Designing a minibinder against acetolactate synthase

The binder covered a largely hydrophobic surface, made of helices, strands and adjoining loops, on acetolactate synthase from Planctomycetota. Structures and binding effects alike were computed, and none was tested experimentally.

Target sequence: MTRARLPYETLEGQGYAGVRQISVFLDNRVGQLLKLTKVVESKEVKILGISVIDSVDCSVVRLLFDDLDEAIEVLKNEGFAVSVAEVLIVSLPHGKRGLLSIFATLLSSEINVAYTYPLISANIGPTIALSVDNIEAAAETLRKQKFDVLSESDLKNQC

Starting binder, 70 residues: SDEEFIEEFEEFIELFFETNGGPSSSELIWAFVLIYANAKPGNKEKLLKKFKKYLSPEDFEIFKKIIEEN

Here is the predicted structure of the unmutated complex.
């Protein structure tokens, strides 16, 4: 094939570093959390990562799934209030010992971390999600320090 | 394998405490409820044994009540 080139996106094949996360907003009623429990038990959605924030007025459950599009559809069909945000996923080959180094690296580059939580996926090893104010800058900074930043494609292949 | 899942869970829980600044009792209970509900049936008994190590006796009873009523 001698056509003019580009797939420009193919040549930069590392892909976008942002990984989609679902936030599920629950009022502070036990019934809403029980309903969510039944959905994740009965539907073919696999939780890869989780963070629960419980406050007086509401709860937020942050979830990573193996199939985000399916998970969004399932949760919306069940009537949950959801939003989608992007997070950065970083491998921690040294486990919790690497957390300080990640935070120091991002701080020195003036990148804010709003929150972080671990993944529980099989075959990935110790891994965390980071909510940062600049995905591309954070990914670049961490890669320079030899941290492995995983894309959605990487997570899907690891499941 | 069931053994790989349980080992990955140990690493997860250590990071969970480090990354969440020490979750509240309710945050921990509900995270465990959701993990338990989503887990394969073959892993659920092993998860219960692990959860008991990380929950206070009072919180573990609350957890059990939730999963038994569900």
């Amino acid at each position: 094939m001698t056509r003019a080139r580009l797939p420009y996106e193919t040549l930069e094949g590392q892909g976008y570093a942002g990984v989609r996360q679902i936030s599920v907003f629950l009022d502070n009623r036990v019934g809403q959390l029980l309903k969510l429990t039944k959905v994740v038990e009965s539907k073919e959605v696999k939780i890869l990562g989780i963070s629960v924030i419980d406050s007086v007025d509401c709860s937020v459950v942050r979830l990573l799934f193996d199939d985000l599009d399916e998970a969004i559809e399932v949760l919306k069909n069940e009537g949950f209030a959801v939003s989608v945000a992007e997070v950065l996923i970083v491998s921690l080959p040294h486990g919790k010992r690497g957390l300080l180094s990640i935070f120091a690296t991002l701080l020195s580059s003036e990148i804010n971390v709003a929150y972080t939580y671990p993944l529980i996926s099989a075959n990935i090893g110790p891994t965390i999600a980071l909510s940062v104010d600049n995905i591309e800058a954070a990914a670049e900074t961490l890669r320079k320090q030899k941290f492995d930043v995983l894309s959605e494609s990487d997570l899907k292949n690891q499941c | 394998s069931d053994e790989e899942f349980i080992e990955e869970f140990e690493e997860f829980i250590e990071l969970f405490f480090e990354t969440n600044g020490g979750p509240s009792s309710s945050e921990l209970i509900w995270a465990f409820v959701l993990i338990y509900a989503n887990a394969k049936p073959g892993n659920k008994e092993k998860l219960l044994k692990k959860f008991k190590k990380y929950l206070s006796p009072e919180d573990f009873e609350i957890f059990k009540k939730i999963i038994e009523e569900n």

Each mutant was built on and compared with the reference, meaning the best design so far. All replacements were in the binder.

1. Leu34→Phe, Asn38→Arg and Ile66→Leu. Binder Leu34 lay against target Leu36, Thr37, Ile50 and Val61, Asn38 hydrogen-bonded to the backbone of target Val40, Val45 and Ile47, and Ile66 grazed target Leu34. The replacements appeared to compromise predicted binding. Phe34 reached a partly different hydrophobic patch, while Arg38 kept only the Ile47 bond and sat near target Lys46, where like charges may have repelled.

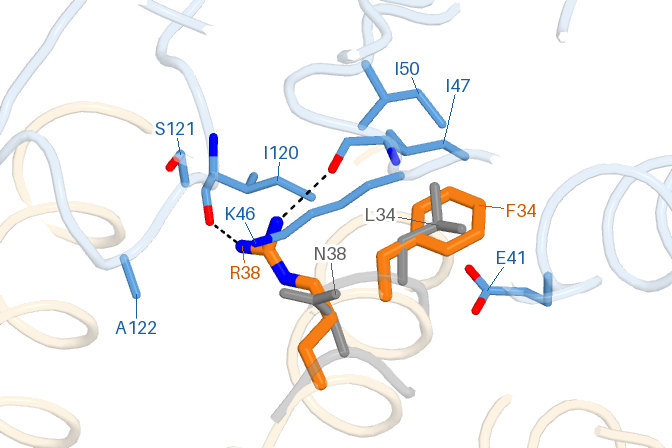
Leu34→Phe and Asn38→Arg near target Lys46, Ile47 and Ile50, with old side chains gray, new ones orange and target residues blue. Throughout, dashed lines are the polar contacts of just the one model drawn; only those that persist from model to model count as bonds in the text.

2. Glu27→Arg and Asn38→Tyr. Glu27 rested on target Val52, Ile53 and Asp54 and bonded to the Asp54 backbone, while Asn38 held its backbone bonds. Predicted binding fell far short of the reference. No reliable pose emerged, though a bulky ring could plausibly have disrupted the bonding at position 38.

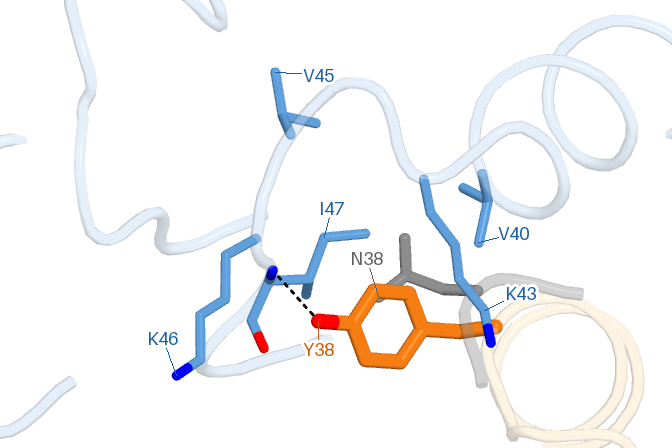
Asn38→Tyr beside target Val40, Val45 and Ile47.

3. Phe12→Gln, Leu15→Phe and Ala31→Gly. Phe12 contacted target Ile50, Pro118, Leu119 and Ile120, Leu15 nestled among target Leu92, Lys96, Leu99, Pro118 and Pro126, and Ala31 brushed target Ile50 and Val52. The mutant was predicted to bind less strongly. The pose moved, Gln12 only grazed target Leu92, and Phe15 found no stable partner. Lost hydrophobic packing along the first helix was the likely cost.

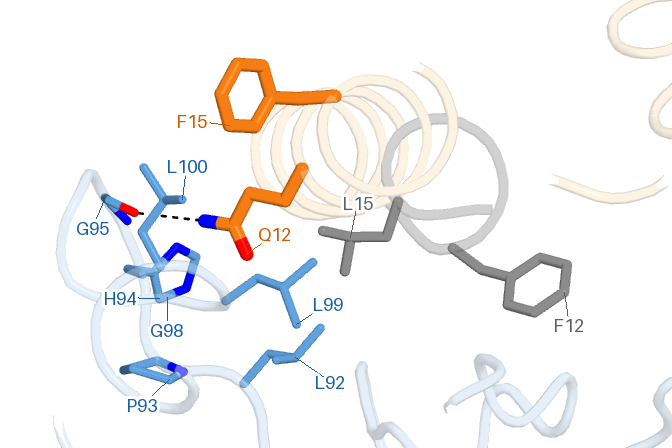
Leu15→Phe and Phe12→Gln near target Leu92 and Leu99.

4. Phe16→Asn and Ile66→Leu. Phe16 lay on target Pro118, and Ile66 was at the fringe of the interface. In the model, the binder became much less sticky. Asn16 still met Pro118, but binder Phe12 and Leu15 lost hold of target Leu119 and Pro126, respectively. The ring may have supported its neighbors in a way a small amide could not.

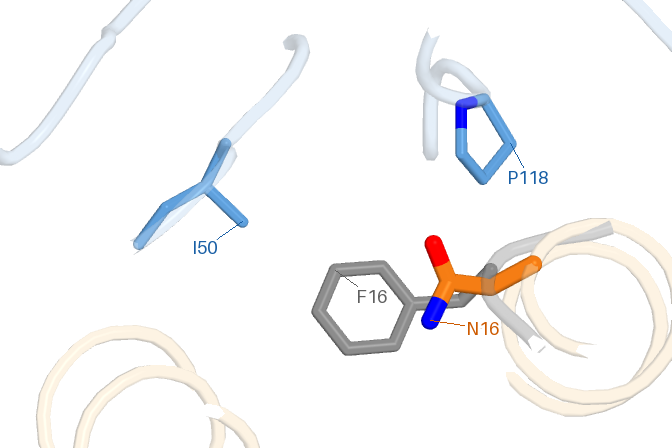
Phe16→Asn with target Ile50 and Pro118.

5. Phe12→His, Glu18→Ile and Ala31→Gly. Phe12 occupied its hydrophobic patch, Glu18 leaned on target Lys96, and Ala31 made only glancing contact. Predicted engagement of the target waned. His12 left the patch for target Leu92, and Ile18 had no lasting contact. A more polar residue at 12 again seemed unsuitable, although the helix-loosening Gly31 was present both times.

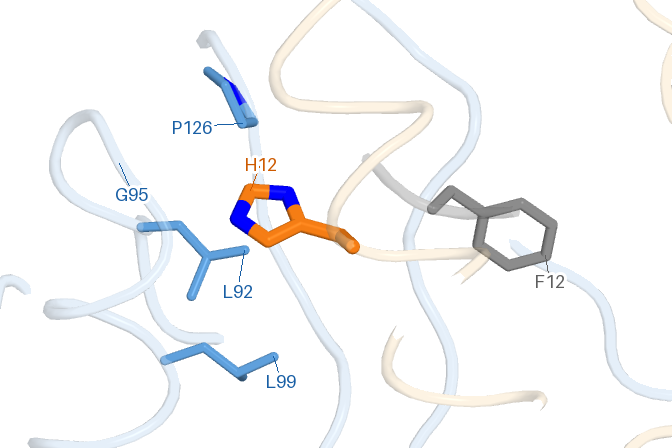
Phe12→His near target Leu92, Leu99 and Pro126.

6. Phe16→Ile and Trp30→Ile. Phe16 touched target Pro118, and Trp30 covered target Val30, Leu33 and Leu34. The pair appeared to weaken computed binding. Both isoleucines kept those partners and Ile30 added target Ile50, but the pose shifted. Smaller, branched side chains perhaps filled the space less well.

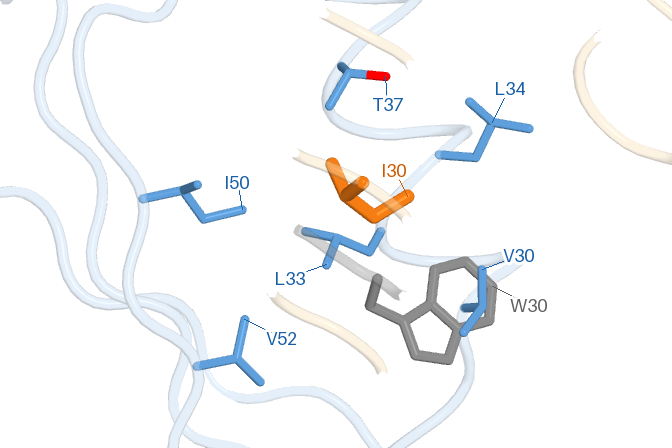
Trp30→Ile among target Val30, Leu33, Leu34 and Ile50.

7. Glu11→Asp, Leu15→Glu and Ala31→Lys. Glu11 touched target Pro126, Leu15 sat in its mostly nonpolar pocket, and Ala31 skimmed target Ile50 and Val52. The mutant greatly underperformed the reference in predicted binding. It had no dependable pose, possibly because burying charges at 15 and 31 was costly.

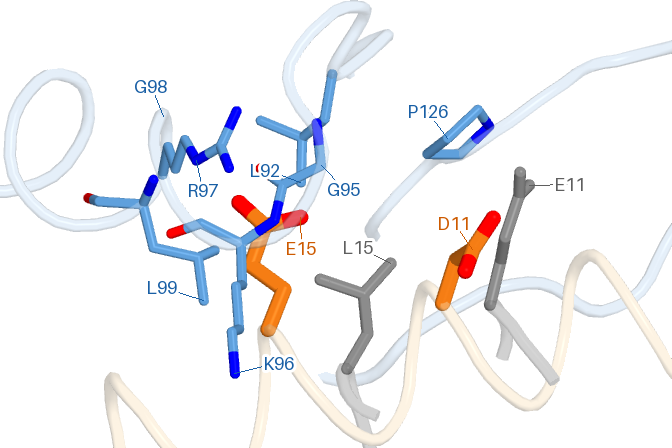
Leu15→Glu and Glu11→Asp, overlaid on the earlier pose near target Leu92, Leu99 and Pro126.

8. Glu27→Arg and Asn38→Gly. Glu27 ran along the target strand from Val52 to Asp54, and Asn38 bonded to the backbone around target Ile47. Much weaker binding was predicted. Arg27 contacted and bonded to Val52 alone, and Gly38 merely brushed target Val40. Glycine had no side chain for hydrogen bonding, which likely contributed.

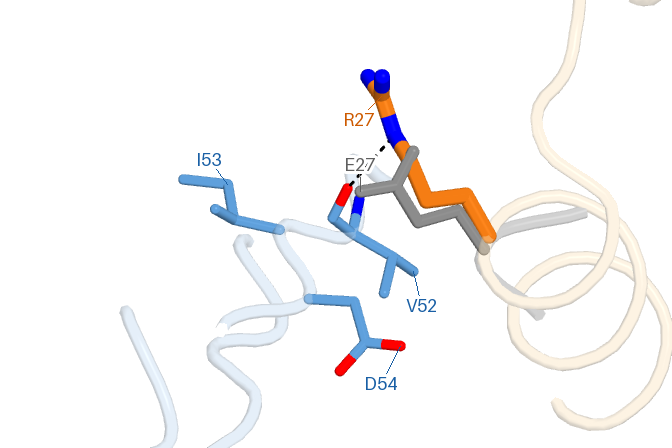
Glu27→Arg beside target Val52, Ile53 and Asp54.

9. Phe12→Tyr and Glu27→Leu. Phe12 sat between target Ile50 and the Pro118 to Ile120 stretch, and Glu27 bonded to the backbone of target Asp54. The modeled binder was about as sticky as before, and the reference stayed. Tyr12 kept its partners except Ile50, Leu27 touched only target Val52, and binder Asp2 gained a salt bridge to target Lys46. The Asp54 bond seemed dispensable here.

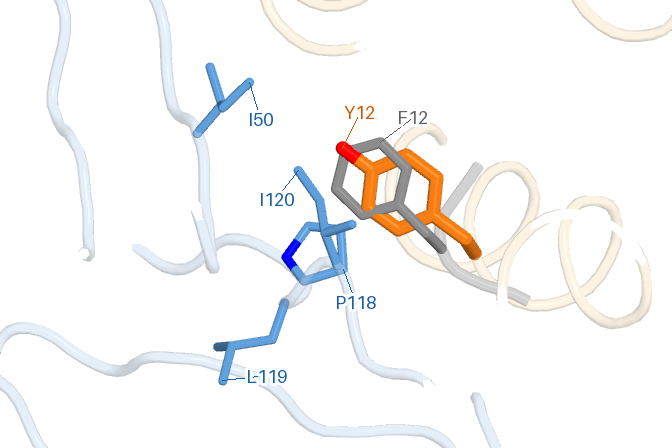
Phe12→Tyr with target Ile50, Pro118, Leu119 and Ile120.

10. Leu15→Ile, Glu27→Leu and Asn38→Gln. Leu15 filled its pocket by target Leu92, Glu27 lay along the strand, and Asn38 made its backbone bonds. Computed engagement declined. Ile15 retained only target Pro118, Leu27 stayed on the strand without a hydrogen bond, and Gln38 bonded only to target Ile47. Isoleucine's earlier branching may have fitted the pocket poorly.

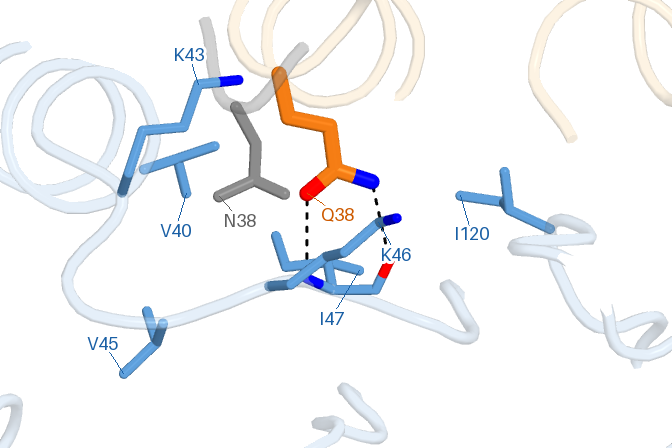
Asn38→Gln near target Val40, Val45 and Ile47.

11. Phe5→Val and Glu8→Ser. Phe5 had no consistent target contact, while Glu8 touched target Ala122 and bonded to its backbone and that of Asn123. The replacements appeared to boost predicted binding, and this mutant became the reference. Val5 stayed clear of the target, Ser8 kept only the Ala122 interactions, and binder Asn20 lost a bond to target Ser51. These contacts did not explain the gain.

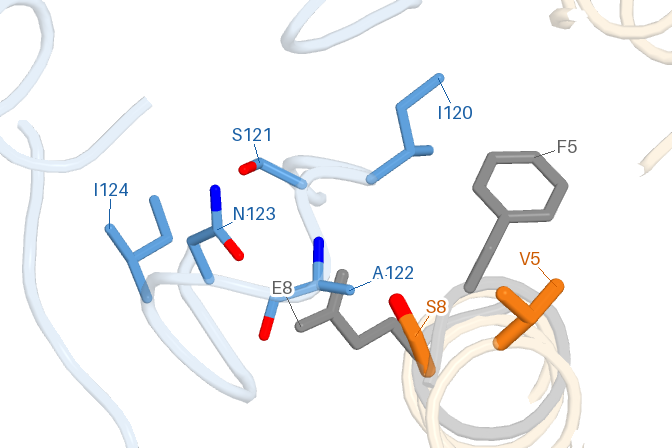
Glu8→Ser and Phe5→Val near target Ala122 and Asn123.

12. Phe16→His, Ser26→Gly and Leu34→Tyr. Phe16 rested on target Pro118, Ser26 hydrogen-bonded to target Asp54, and binder Leu34 sat by target Leu36. Predicted binding trailed the new reference badly. No trustworthy pose was found. Crowding by tyrosine, added polarity at 16 and the missing serine hydroxyl were all possible causes.

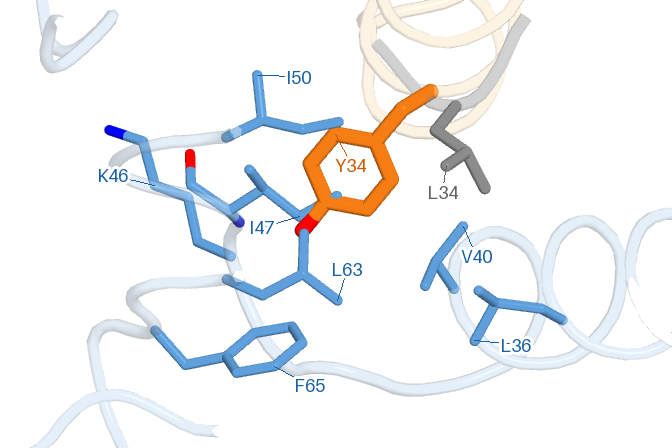
Leu34→Tyr, overlaid on the earlier pose near target Leu36, Val40, Ile47 and Ile50.

13. Asn38→Gln and Ala39→Asn. Asn38 gripped the target backbone around Ile47, while Ala39, in the following binder loop, had no regular partner. The mutant was expected to bind far less strongly. The model settled on no convincing pose, leaving no contacts to show why.

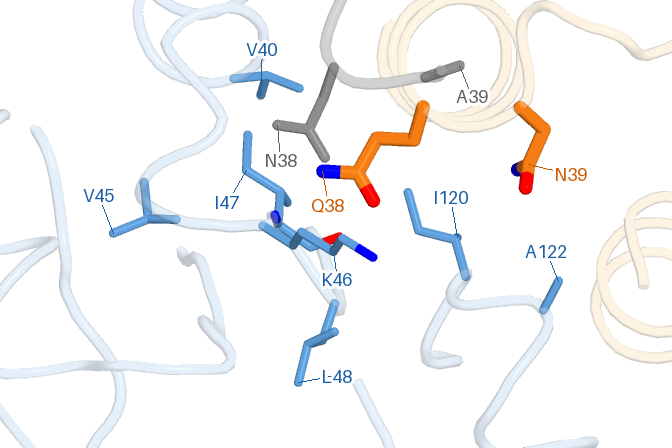
Asn38→Gln and Ala39→Asn near target Val40, Lys46 and Ile47.

14. Asn38→Gln and Lys40→Phe. Asn38 made the same backbone bonds, and binder Lys40 had no stable contact with the target. The binder became far less sticky in the prediction. Its pose was again uncertain. Changing the loop along with position 38 may have disturbed the end of the second helix.

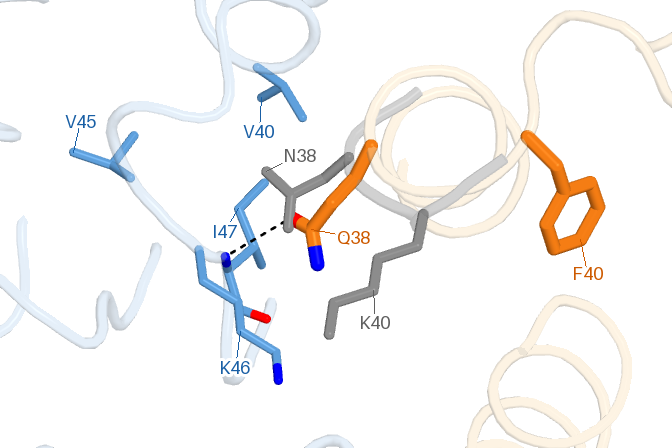
Asn38→Gln and Lys40→Phe near target Val40, Val45 and Ile47.

15. Phe12→Tyr and Trp30→Met. In this reference, Phe12 touched target Ile50, Pro118 and Ile120, and Trp30 touched target Leu33 and Val52. Predicted engagement weakened. Tyr12 traded Ile50 for target Leu119, Met30 added target Val30, and binder Glu27 slipped off target Ile53 and Asp54. Neither replacement could be singled out.

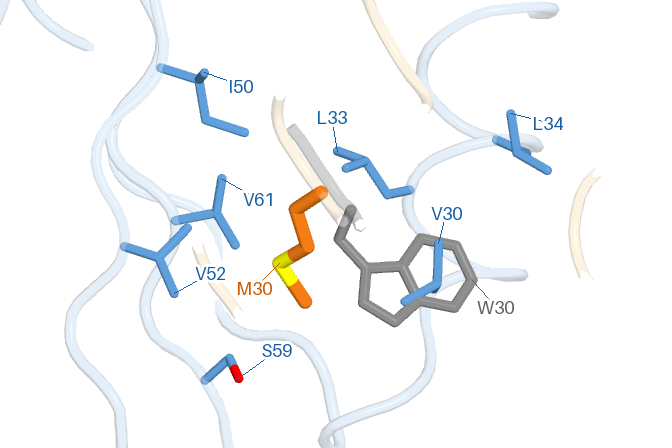
Trp30→Met among target Val30, Leu33 and Val52.

16. Glu11→Met and Ile66→Gly. Glu11 lay against target Pro126, and Ile66 just reached target Leu34. The pair appeared to reduce modeled binding. Both contacts survived, but binder Phe12 lost target Ile50 and binder Leu15 lost target Lys96 and Leu99. Glycine in the fourth helix may have loosened the fold that positioned them.

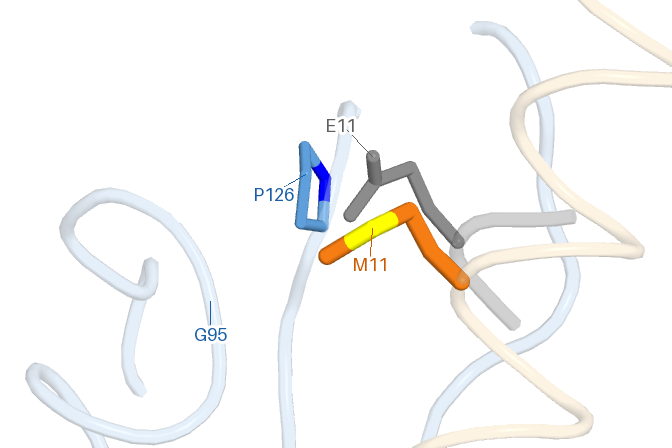
Glu11→Met beside target Gly95 and Pro126.

17. Phe12→Tyr and Asn38→Gln. Phe12 occupied the patch by target Ile120, and Asn38 bonded to target Val40, Val45 and Ile47. Computed binding fell well below the reference. Tyr12 lost target Ile50, Gln38 held only Ile47, and binder Leu15 and Thr19 both left target Leu99. Two individually conservative replacements may together have unseated the helices.

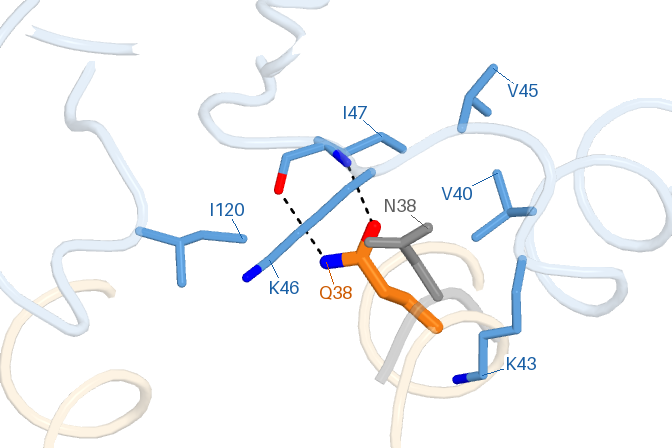
Asn38→Gln with target Val40, Val45, Ile47 and Ile120.

18. Glu4→Tyr and Phe16→Leu. Glu4 skimmed target Ala122, and Phe16 covered target Pro118. The mutant was predicted to bind less tightly. Tyr4 found no steady partner, and Leu16 kept Pro118, but binder Phe12 lost target Ile50. This again suggested that the ring at 16 supported nearby packing.

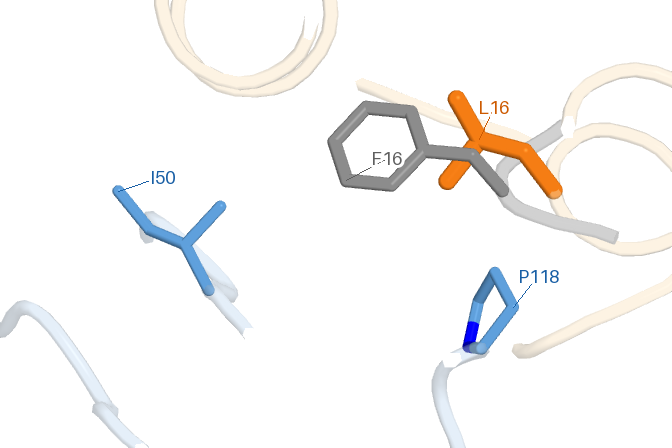
Phe16→Leu beside target Ile50 and Pro118.

19. Thr19→Leu, Trp30→Met and Asn38→Gln. Thr19 touched target Leu99 and Thr116, Trp30 touched target Leu33 and Val52, and Asn38 made its backbone bonds. The modeled binder became stickier, and this mutant became the reference. Leu19 added target Tyr117, and Met30 added target Arg29 and Ser59. Gln38 lay against target Val40 and Ile47, bonded to the Ile47 backbone, and used its own backbone to bond to target Lys43. Because Met30 and Gln38 had both appeared in weaker mutants, extra nonpolar packing by Leu19 was an attractive explanation, but it was never tested alone.

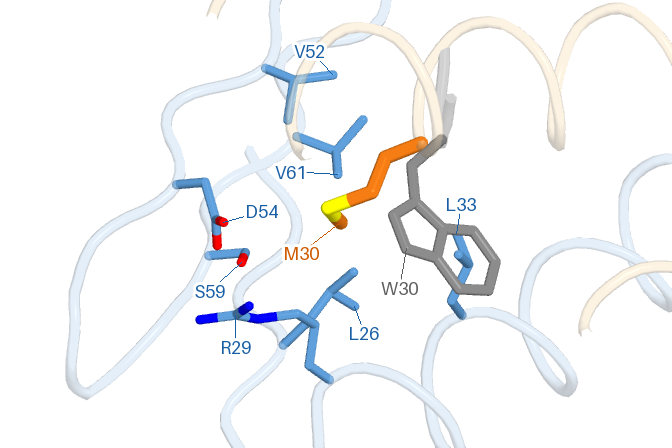
Trp30→Met among target Arg29, Leu33, Val52 and Ser59.

Mutant 19 was the best design overall, carrying Phe5→Val, Glu8→Ser, Thr19→Leu, Trp30→Met and Asn38→Gln. It had a confidently modeled interface and was predicted to bind better than the starting binder.

Final sequence: SDEEVIESFEEFIELFFELNGGPSSSELIMAFVLIYAQAKPGNKEKLLKKFKKYLSPEDFEIFKKIIEEN

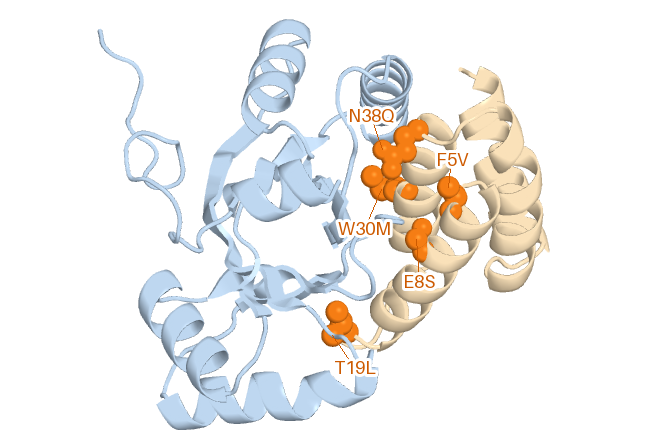
The final complex, with the target pale blue, the binder pale orange and side chains that differ from the start as orange spheres.

For this target, the predictions favored a hydrophobic face on the binder's first helix and the loop after it: Phe12 and Phe16 around target Pro118, Leu15 toward target Leu92, and Leu19 against target Leu99 and Tyr117. On the second helix, the best design placed flexible Met30 between target Leu33 and Val52, Leu34 by target Leu36, and Ile35 on target Ile50 and Ile120. Position 38 seemed to need an amide that could bond to the target backbone at Ile47, with Gln favored only alongside Leu19 and Met30. At the edges, binder Ser26 and Glu27 bonded to target Asp54, and binder Glu14 formed a salt bridge with target Lys96.

The predictions disfavored mutants with Gln or His at 12, any tested replacement at 15 or 16, aromatic rings at 34, Arg at 27, or Arg, Tyr or Gly at 38. Glycine in the helices and changes at 39 or 40 also accompanied losses. Since every mutant combined replacements, these preferences remained inferences about individual positions.